The target is a bacterial toxin-antitoxin system protein of the TumE family.

Target sequence: MLILKLLSDADFIVSYEVHDYRQWDRGFYYNIRIVFIDSSMLIAREYIDEPQRDYSFHWQNSDNKLLKRWDNAPHYRELMTFPYHMHMESWVIESMVVSLEDVLTQIEGILKDKKS

Starting antibody Fv, with VH and VL each numbered sequentially: VH: DVQLQESGPSLVKPSQTLSLTCSVTGDSVEYNDWSWIRKFPGNRLEYMGYVLSIGFTDYNPSLKSRISITRDTSKNQYYLDLNSVTTEDTATYYCANFSLDYWGQGTLVTVSA VL: DIVLTQSPATLSVTPGNSVSLSCRASQSISTYLHWYQQKSHESPRLLIKYASTLMSGIPSRFSGSGSGTDFTLSINSVETEDFGMYFCQQDYDRHLTFGGGTKLEIK

The predicted pose of the binder on its target:
């Protein structure tokens, strides 16, 4: 899995732990916990069964308080049940462009803007 | 270390709902992914389904109309509900993680009038 | 569903001898086949993942081979602790299935 090499090489990542991983012919699922140099943690989950893609990237501080979440998973999206016109454009845009690599790049930028 | 423990009734009458609890220690139900499996008399194993921490559930097609897998993260537990049971649902029921490398000890449930 | 057929259903062996257990898939599943052992009154234990990868803590007398549709679990020099049920399991697609099992028993 190419992302595991990226995690191992990143200077802003202290450690990571793969809690679950499964790969099949049309997709994969992973659940990975990533600890950063400021002791914050990302709980990264992504499910792909082509063409379906769902993800949740939950970033929290060392006290387990939410810092930021990138998410399109159904259990976080009550808006999917009503009126999609106002919220689907925002949700769809986030769903289409956000990868784990994008999230890690954003976190790296935030951590390097802070004096570490 | 992660430990899983099934609990619930050992006897259920036909047409009732079978409800089982898996209690998890040593890891978080909220941030991990979980399965139910059963073993029939005669040693046949059947994967029943899973619940992912992202809220996605998927069930064995043969059970899809009768099964529900849910969680209570405040109790660090997840559950199996199997509706409209018959004597053919008599089995030992196991909880396990999604990757099937941690299993509970199993609980025998008999469906009998 | 992908059907896994295990043979033989029962295998009797004298400790010290070697055995091979067969698992055949109804379609190609590449190497997405896993082997479990279940002794009486115990939970299943994962022995081998992805056809041939021996899990940590499993004795080296166990080995796995195969790909596609035909898979084999081999036990070199069977010990008395090895008697029990052996199951294969596939996760090539999302709908996991198990084989019917092979009972390994003392001759």
């Amino acid at each position: 899995m190419l992302i595991l090499k990226l995690l191992s090489d990143a200077d802003f990542i202290v450690s990571y732990e793969v809690h679950d991983y499964r790969q099949w012919d049309r997709g994969f699922y992973y659940n990975i916990r990533i600890v950063f140099i400021d002791s914050s943690m990302l709980i990264a989950r992504e499910y792909i069964d082509e063409p379906q893609r769902d993800y949740s990237f939950h970033w929290q501080n060392s006290d387990n308080k939410l810092l930021k979440r990138w998410d399109n998973a159904p259990h976080y999206r009550e808006l999917m049940t009503f009126p999609y016109h106002m919220h689907m454009e925002s949700w769809v845009i986030e769903s289409m462009v956000v990868s784990l690599e994008d999230v890690l790049t954003q976190i790296e930028g935030i951590l390097k803007d802070k004096k570490s | 270390d992660v430990q899983l423990q099934e609990s619930g009734p050992s006897l259920v009458k036909p047409s009732q709902t079978l409800s089982l609890t898996c209690s998890v220690t040593g890891d978080s139900v909220e941030y991990n992914d979980w399965s139910w499996i059963r073993k029939f008399p005669g040693n046949r194993l059947e994967y029943m389904g899973y619940v992912l921490s992202i809220g996605f559930t998927d069930y064995n097609p043969s059970l899809k109309s009768r099964i529900s897998i849910t969680r209570d993260t405040s109790k660090n537990q997840y559950y199996l509900d199997l509706n409209s049971v018959t004597t053919e649902d008599t089995a030992t029921y196991y909880c396990a993680n999604f990757s099937l490398d941690y299993w509970g000890q199993g609980t025998l449930v008999t469906v009998s009038a | 569903d992908i059907v896994l057929t295990q043979s033989p259903a029962t295998l009797s062996v004298t400790p010290g001898n070697s055995v091979s257990l067969s698992c055949r898939a109804s379609q190609s599943i590449s190497t997405y086949l896993h082997w479990y052992q279940q002794k009486s009154h115990e939970s299943p234990r994962l022995l081998i993942k992805y056809a041939s990868t021996l899990m940590s803590g499993i004795p080296s007398r166990f080995s796995g081979s195969g790909s596609g549709t035909d898979f084999t679990l081999s036990i070199n020099s069977v010990e008395t602790e090895d008697f029990g049920m052996y199951f294969c399991q596939q996760d090539y697609d999302r709908h996991l299935t198990f084989g019917g099992g092979t009972k390994l028993e003392i001759k």

The structures and binding outcomes here are all predictions, with no experimental measurements behind them.

The first mutant makes the substitutions VH D33K + Y50F in the starting design, which serves as the reference until a better design replaces it. VH Asp33 hydrogen-bonds to target Tyr29 and Asn31 and lies against the like-charged Asp20, while VH Tyr50 grazes target Tyr47. It seems from the prediction that this mutant binds far less strongly than the reference. No reliable pose emerges, so its contacts are unknown. Lysine looks attractive beside an acidic residue, but the lost hydrogen bonds, or the missing hydroxyl at VH 50, may matter more.

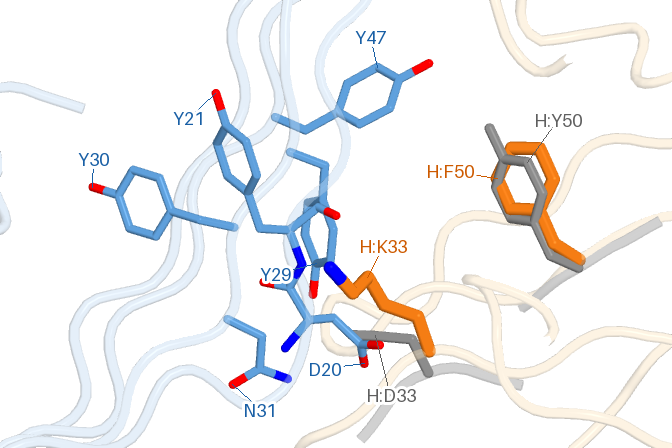
VH D33K + Y50F laid onto the reference pose, with old side chains in gray, new ones in orange, and target residues including Asp20, Tyr29, Asn31 and Tyr47 in blue. In every panel, a dashed line is a polar contact in that particular model; the text counts only contacts that most of the models share.

VH L52N + F56E changes CDR-H2, where Leu52 rests on target Tyr29 and Tyr47, and Phe56 also meets that Tyr47. Given this pair, the binder is expected to bind far worse. Its placement is uncertain, but small polar or charged side chains are plausibly poor covers for tyrosine rings.

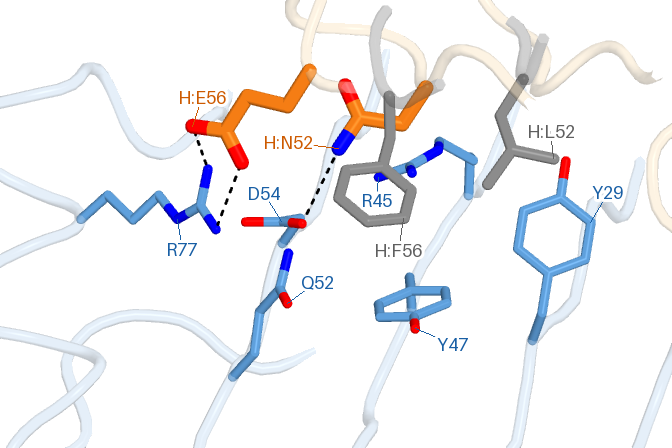
VH L52N + F56E near target Tyr29, Arg45, Tyr47 and Asp54.

VH D33L + VL R94Q + VL L96D spans both chains. Besides the hydrogen-bonding VH Asp33, it replaces VL Leu96, which touches target Arg22, and VL Arg94, which lies on target Trp24, hydrogen-bonds to Tyr47 and forms a salt bridge with Asp49. Carrying these substitutions, the modelled complex appears less stable than the reference. There is no dependable geometry to inspect, and with several polar groups changed together, the loss cannot be assigned to one.

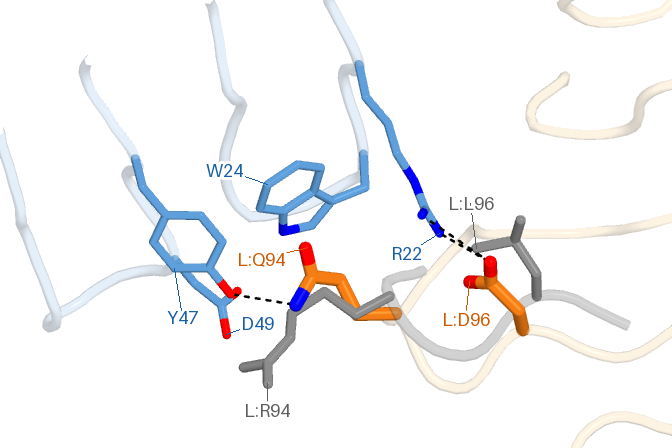
VL R94Q + L96D with target Arg22, Trp24, Tyr47 and Asp49.

VH Y31W + L52Q + F56L alters the CDR-H2 pair that covers the target tyrosines, along with VH Tyr31, which contacts target Ile43 and has a backbone hydrogen bond to Asn31. This binder is a far weaker predicted hit than the reference. Its contacts are unresolved. A polar amide at VH 52 is again a suspect, although either accompanying substitution could contribute.

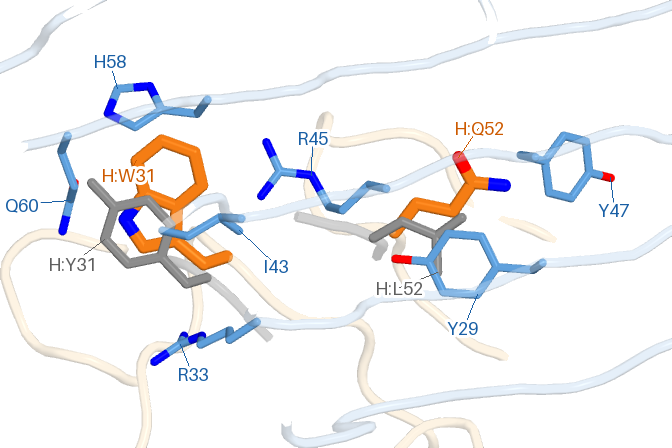
VH Y31W + L52Q near target Tyr29, Ile43, Tyr47 and His58.

VH Y50I replaces a residue that only brushes target Tyr47. Applied to the reference, it yields a far looser binder in the prediction. No trustworthy pose results, and so faint an original contact does not explain the loss. The ring may help support the neighbouring binder loops.

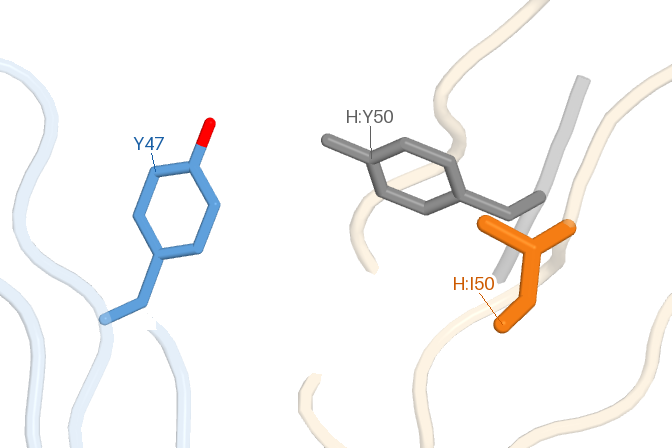
VH Y50I beside target Tyr47.

VH D33E keeps the charge next to target Asp20 but lengthens the side chain that hydrogen-bonds to target Tyr29 and Asn31. The modelled mutant seems to bind less strongly than the reference. Where the glutamate settles is unclear. Hydrogen bonds depend on distance and angle, so an extra methylene could be enough to spoil them.

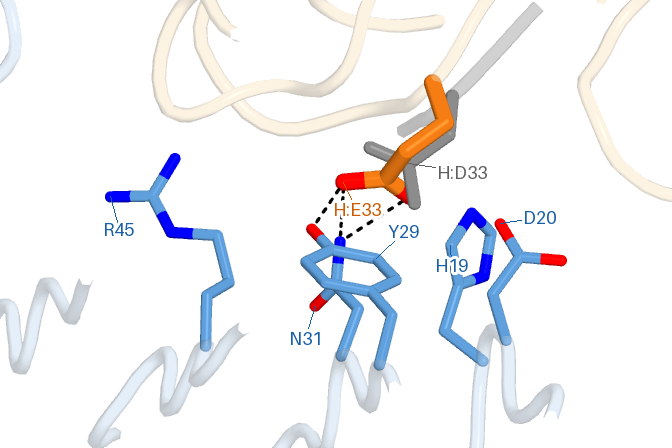
VH D33E among target Asp20, Tyr29 and Asn31.

VH F98W enlarges the CDR-H3 ring that sits against target Asp20, Arg22 and Tyr29. If the binder is given this substitution, it is predicted to bind worse. The complex is too uncertain to show why, though the larger indole may fit this site less comfortably.

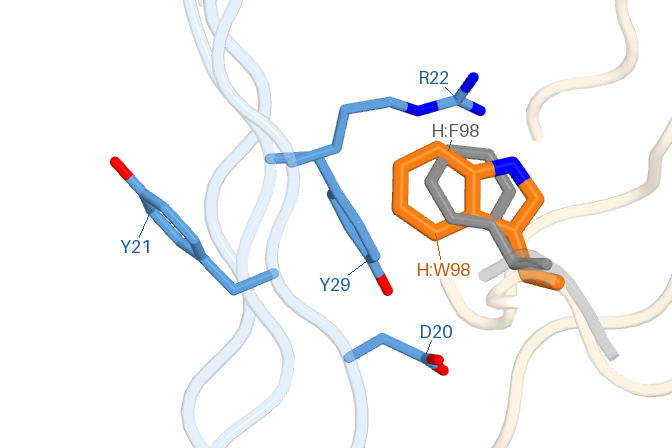
VH F98W with target Asp20, Tyr21, Arg22 and Tyr29.

VH Y31F + F98W + S99G combines that tryptophan with removal of the hydroxyl from VH Tyr31, next to target Ile43, and of the side chain from VH Ser99, which hydrogen-bonds to target Asp20. Carrying all three, the computed complex appears more stable, and this mutant becomes the reference. VH Phe31 nestles against target Ile43, Arg45 and His58, with backbone hydrogen bonds to Asn31 and Arg33. VH Trp98 keeps the old packing partners and adds a backbone hydrogen bond to target Arg22, while VH Gly99 scarcely reaches Asp20. Since F98W alone is unfavorable, the gain probably depends on one or both of its companions.

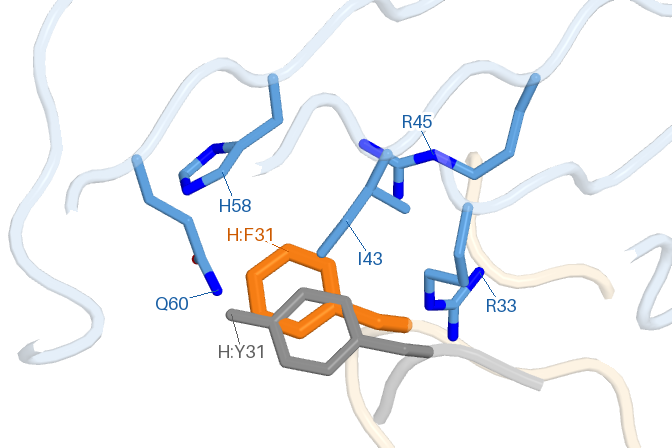
VH Y31F with target Arg33, Ile43, Arg45 and His58.

Next comes VH N32Y + VH I54Q + VL R94W. In the new reference, VH Asn32 hydrogen-bonds to target His19 and Arg33, VH Ile54 leans on target Arg45 and Tyr47, and VL Arg94 still pairs with target Asp49. The resulting binder is predicted to be a much weaker hit. It has no well-defined pose. Tryptophan cannot preserve the salt bridge, but the other substitutions may be costly too.

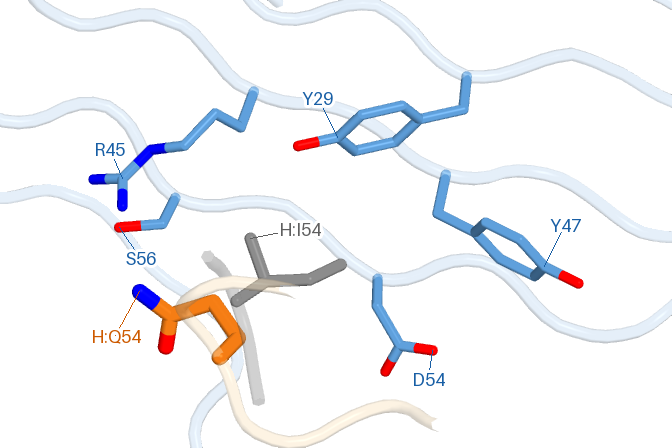
VH I54Q laid onto the reference pose, near target Arg45, Tyr47 and Asp54.

VH L52M + VL L96W exchanges two leucines, the first against target Tyr29 and Tyr47, the second against target Arg22. Together they yield a far looser predicted binder. The new contacts cannot be read with confidence. Both replacements are hydrophobic, which suggests that size or shape matters at one or both sites.

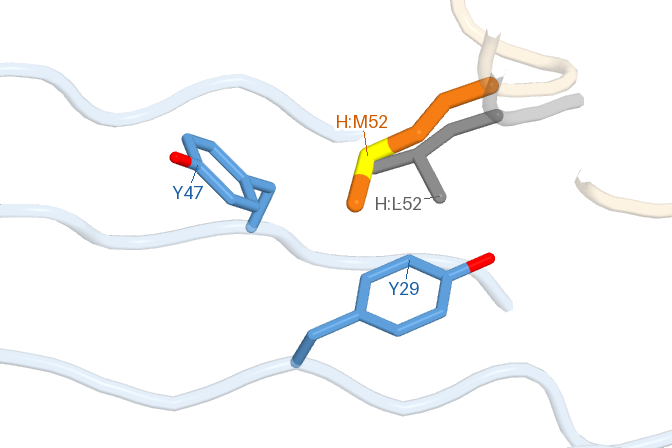
VH L52M beside target Tyr29 and Tyr47.

VH F31Y restores the hydroxyl to the ring lying against target Ile43, Arg45 and His58. It seems that this mutant binds far less strongly than the reference, as computed. Although it gives no reliable pose, this single reversal isolates VH Phe31 as important to the earlier gain. A hydroxyl here may crowd the site or be buried without a hydrogen-bonding partner.

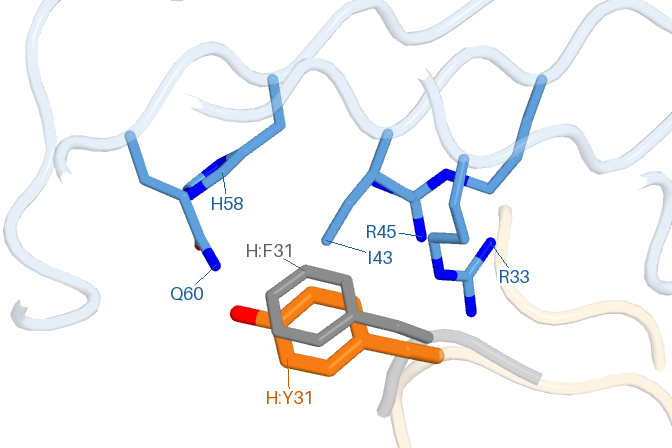
VH F31Y near target Ile43, Arg45, His58 and Gln60.

VH W98E puts an acid in place of the ring that covers target Asp20, Arg22 and Tyr29. With it, the binder is expected to bind far worse. No clear arrangement is available, but lost aromatic packing and repulsion from target Asp20 could outweigh any attraction to Arg22.

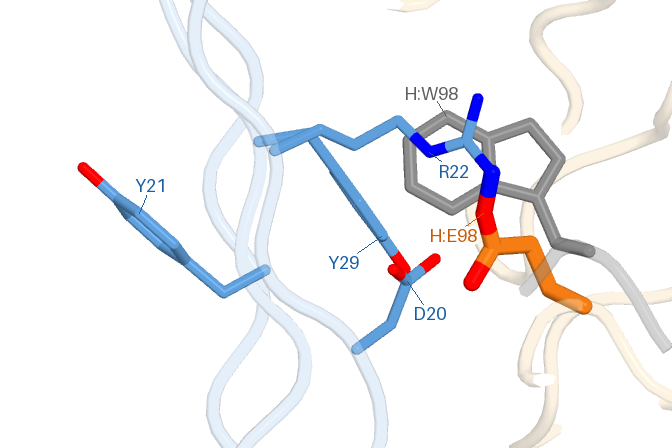
VH W98E with target Asp20, Arg22 and Tyr29.

VH W98Q replaces the same ring, on the same target patch, with a neutral amide. The predicted complex appears less stable than the reference. VH Gln98 packs only against target Asp20, and VH Phe31 loses its backbone hydrogen bond to target Arg33. A new salt bridge from VH Asp27 to that arginine, and packing of VH Ile54 on target Tyr29, apparently do not compensate. The milder loss than with glutamate fits separate costs for removing the ring and adding a negative charge.

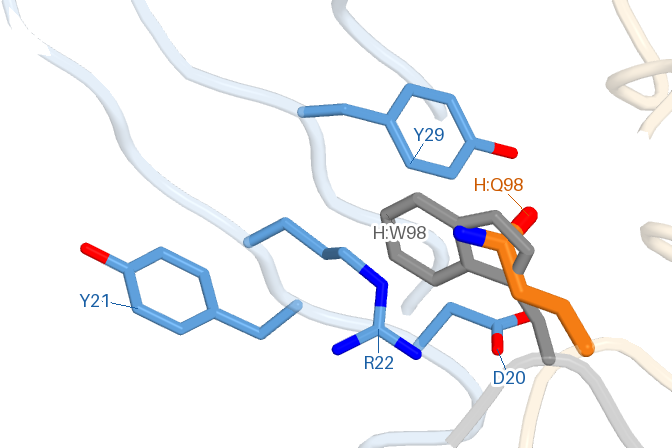
VH W98Q with target Asp20, Arg22 and Tyr29.

VH E30D + VL Y32F + VL Y92T involves lighter contacts. VH Glu30 skims target Arg45, VL Tyr32 hydrogen-bonds to target Gln23, and VL Tyr92 just reaches target Gln23 and Trp24. This binder is a weaker hit than the reference in the prediction. VH Asp30 and VL Thr92 remain marginal, VH Phe56 gains contact with target Asp54, and VL Phe32 touches target Gln23 without the hydrogen bond. That missing bond is a plausible cause, though it is not tested separately.

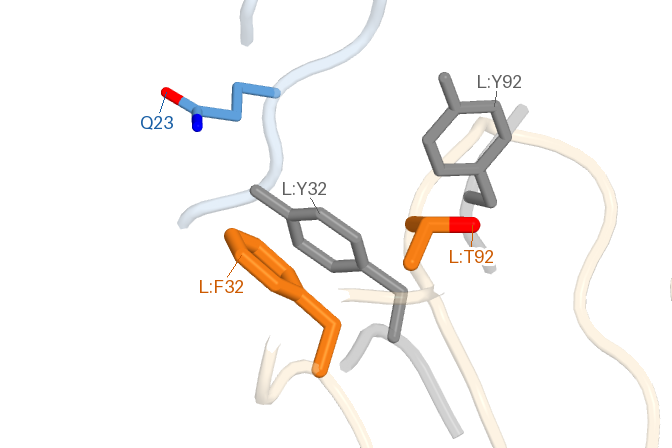
VL Y32F + Y92T around target Gln23.

VH F56I swaps the ring resting on target Tyr47 for a branched aliphatic side chain. Applied to this binder, it yields far tighter predicted binding, and the mutant becomes the reference. VH Ile56 holds on to target Tyr47 and also meets Asp54. Its compact shape may seat CDR-H2 more snugly. The earlier leucine here came with other substitutions, so it offers no clean comparison.

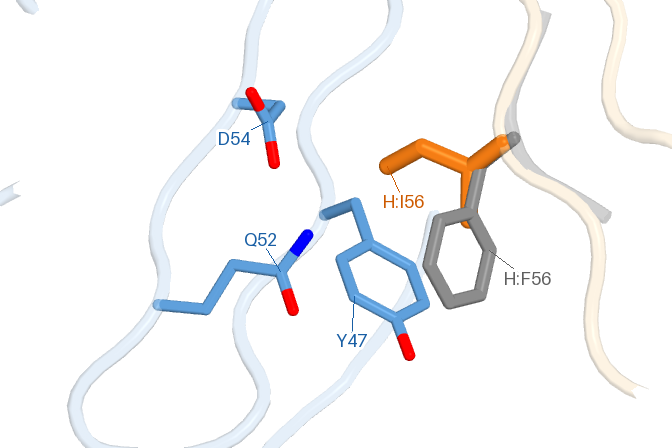
VH F56I with target Tyr47, Gln52 and Asp54.

VL L96P changes a CDR-L3 residue that now only grazes target Arg22. The modelled mutant seems to bind about as strongly as the reference, which stays unchanged. VL Pro96 sits more fully against target Arg22, and VH Trp98 picks up target Tyr21, but these added contacts bring no clear benefit.

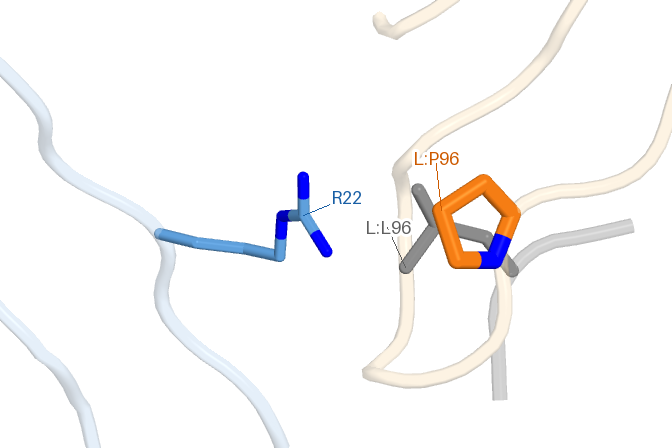
VL L96P beside target Arg22.

VH W98F + VL L96P pairs that proline with a smaller ring in place of VH Trp98, which lies on target Asp20, Arg22 and Tyr29. Given both, the binder is predicted to bind better, and it becomes the reference. VH Phe98 contacts target Asp20 and Arg22 and makes a backbone hydrogen bond to the arginine, which VL Pro96 also touches. Because proline alone is neutral, the gain likely comes from phenylalanine, possibly helped by the proline. This agrees with the earlier result for F98W alone.

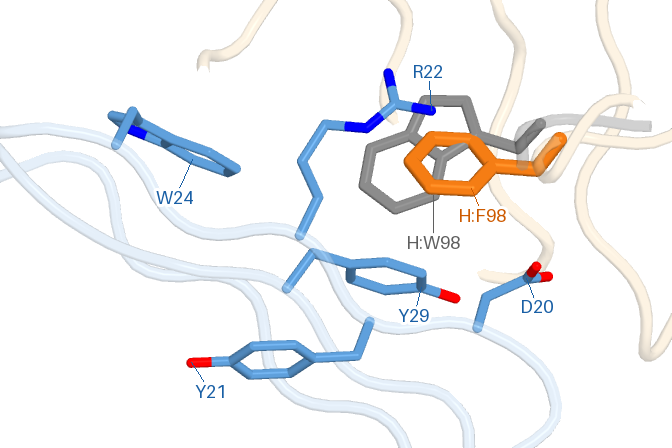
VH W98F near target Asp20, Arg22, Trp24 and Tyr29.

VH D33T removes the charge beside target Asp20, replacing the carboxylate that hydrogen-bonds to target Tyr29 and Asn31. Carrying it, the computed complex appears far less stable than the reference. VH Thr33 hydrogen-bonds to target Asp20 instead. VH Phe98 and VL Arg94 lose their backbone hydrogen bonds to target Arg22, and gains elsewhere, including a salt bridge from VH Glu30 to target Arg69, do not make up the difference. Aspartate's hydrogen bonds probably position the wider interface and are worth the nearby repulsion.

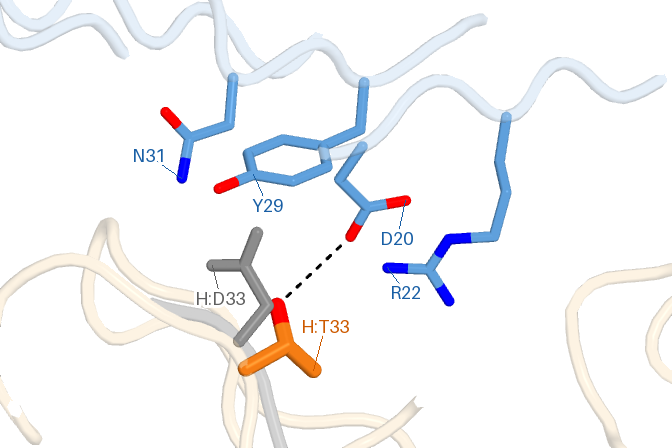
VH D33T among target Asp20, Arg22, Tyr29 and Asn31.

The best design overall carries VH Y31F + F56I + S99G and VL L96P, with VH 98 back at its original phenylalanine. It is predicted to bind far better than the starting design, and its interface is modelled with confidence.

Final sequence: VH: DVQLQESGPSLVKPSQTLSLTCSVTGDSVEFNDWSWIRKFPGNRLEYMGYVLSIGITDYNPSLKSRISITRDTSKNQYYLDLNSVTTEDTATYYCANFGLDYWGQGTLVTVSA VL: DIVLTQSPATLSVTPGNSVSLSCRASQSISTYLHWYQQKSHESPRLLIKYASTLMSGIPSRFSGSGSGTDFTLSINSVETEDFGMYFCQQDYDRHPTFGGGTKLEIK

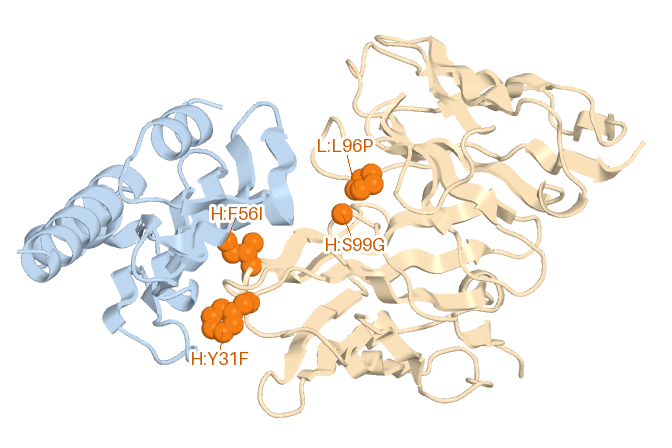
The final complex, with the target in pale blue, the binder in pale orange, and side chains that differ from the start as orange spheres.

Against this target's strands, the predictions favor closely fitted nonpolar side chains around well-placed polar ones. The clearest preferences are phenylalanine at VH 31 against target Ile43 and His58, isoleucine at VH 56 against target Tyr47 and Asp54, phenylalanine at VH 98 against target Asp20 and Arg22, and aspartate at VH 33 to hydrogen-bond with target Tyr29 and Asn31. VH Tyr50 is worth keeping despite its slight contact.

Evidence from combined substitutions also favors keeping VH Leu52 and Ile54 for packing, VH Asn32 and VL Tyr32 for hydrogen bonding, and VL Arg94 for its salt bridge to target Asp49. VH Ser53 hydrogen-bonds to target Tyr29 and Arg45 but is untested, and neither VH Gly99 nor VL Pro96 has a demonstrated benefit alone. The predictions disfavor a ring hydroxyl at VH 31, polar or acidic replacements at VH 98 and probably VH 52, and replacing VH Asp33 simply because a like charge lies nearby.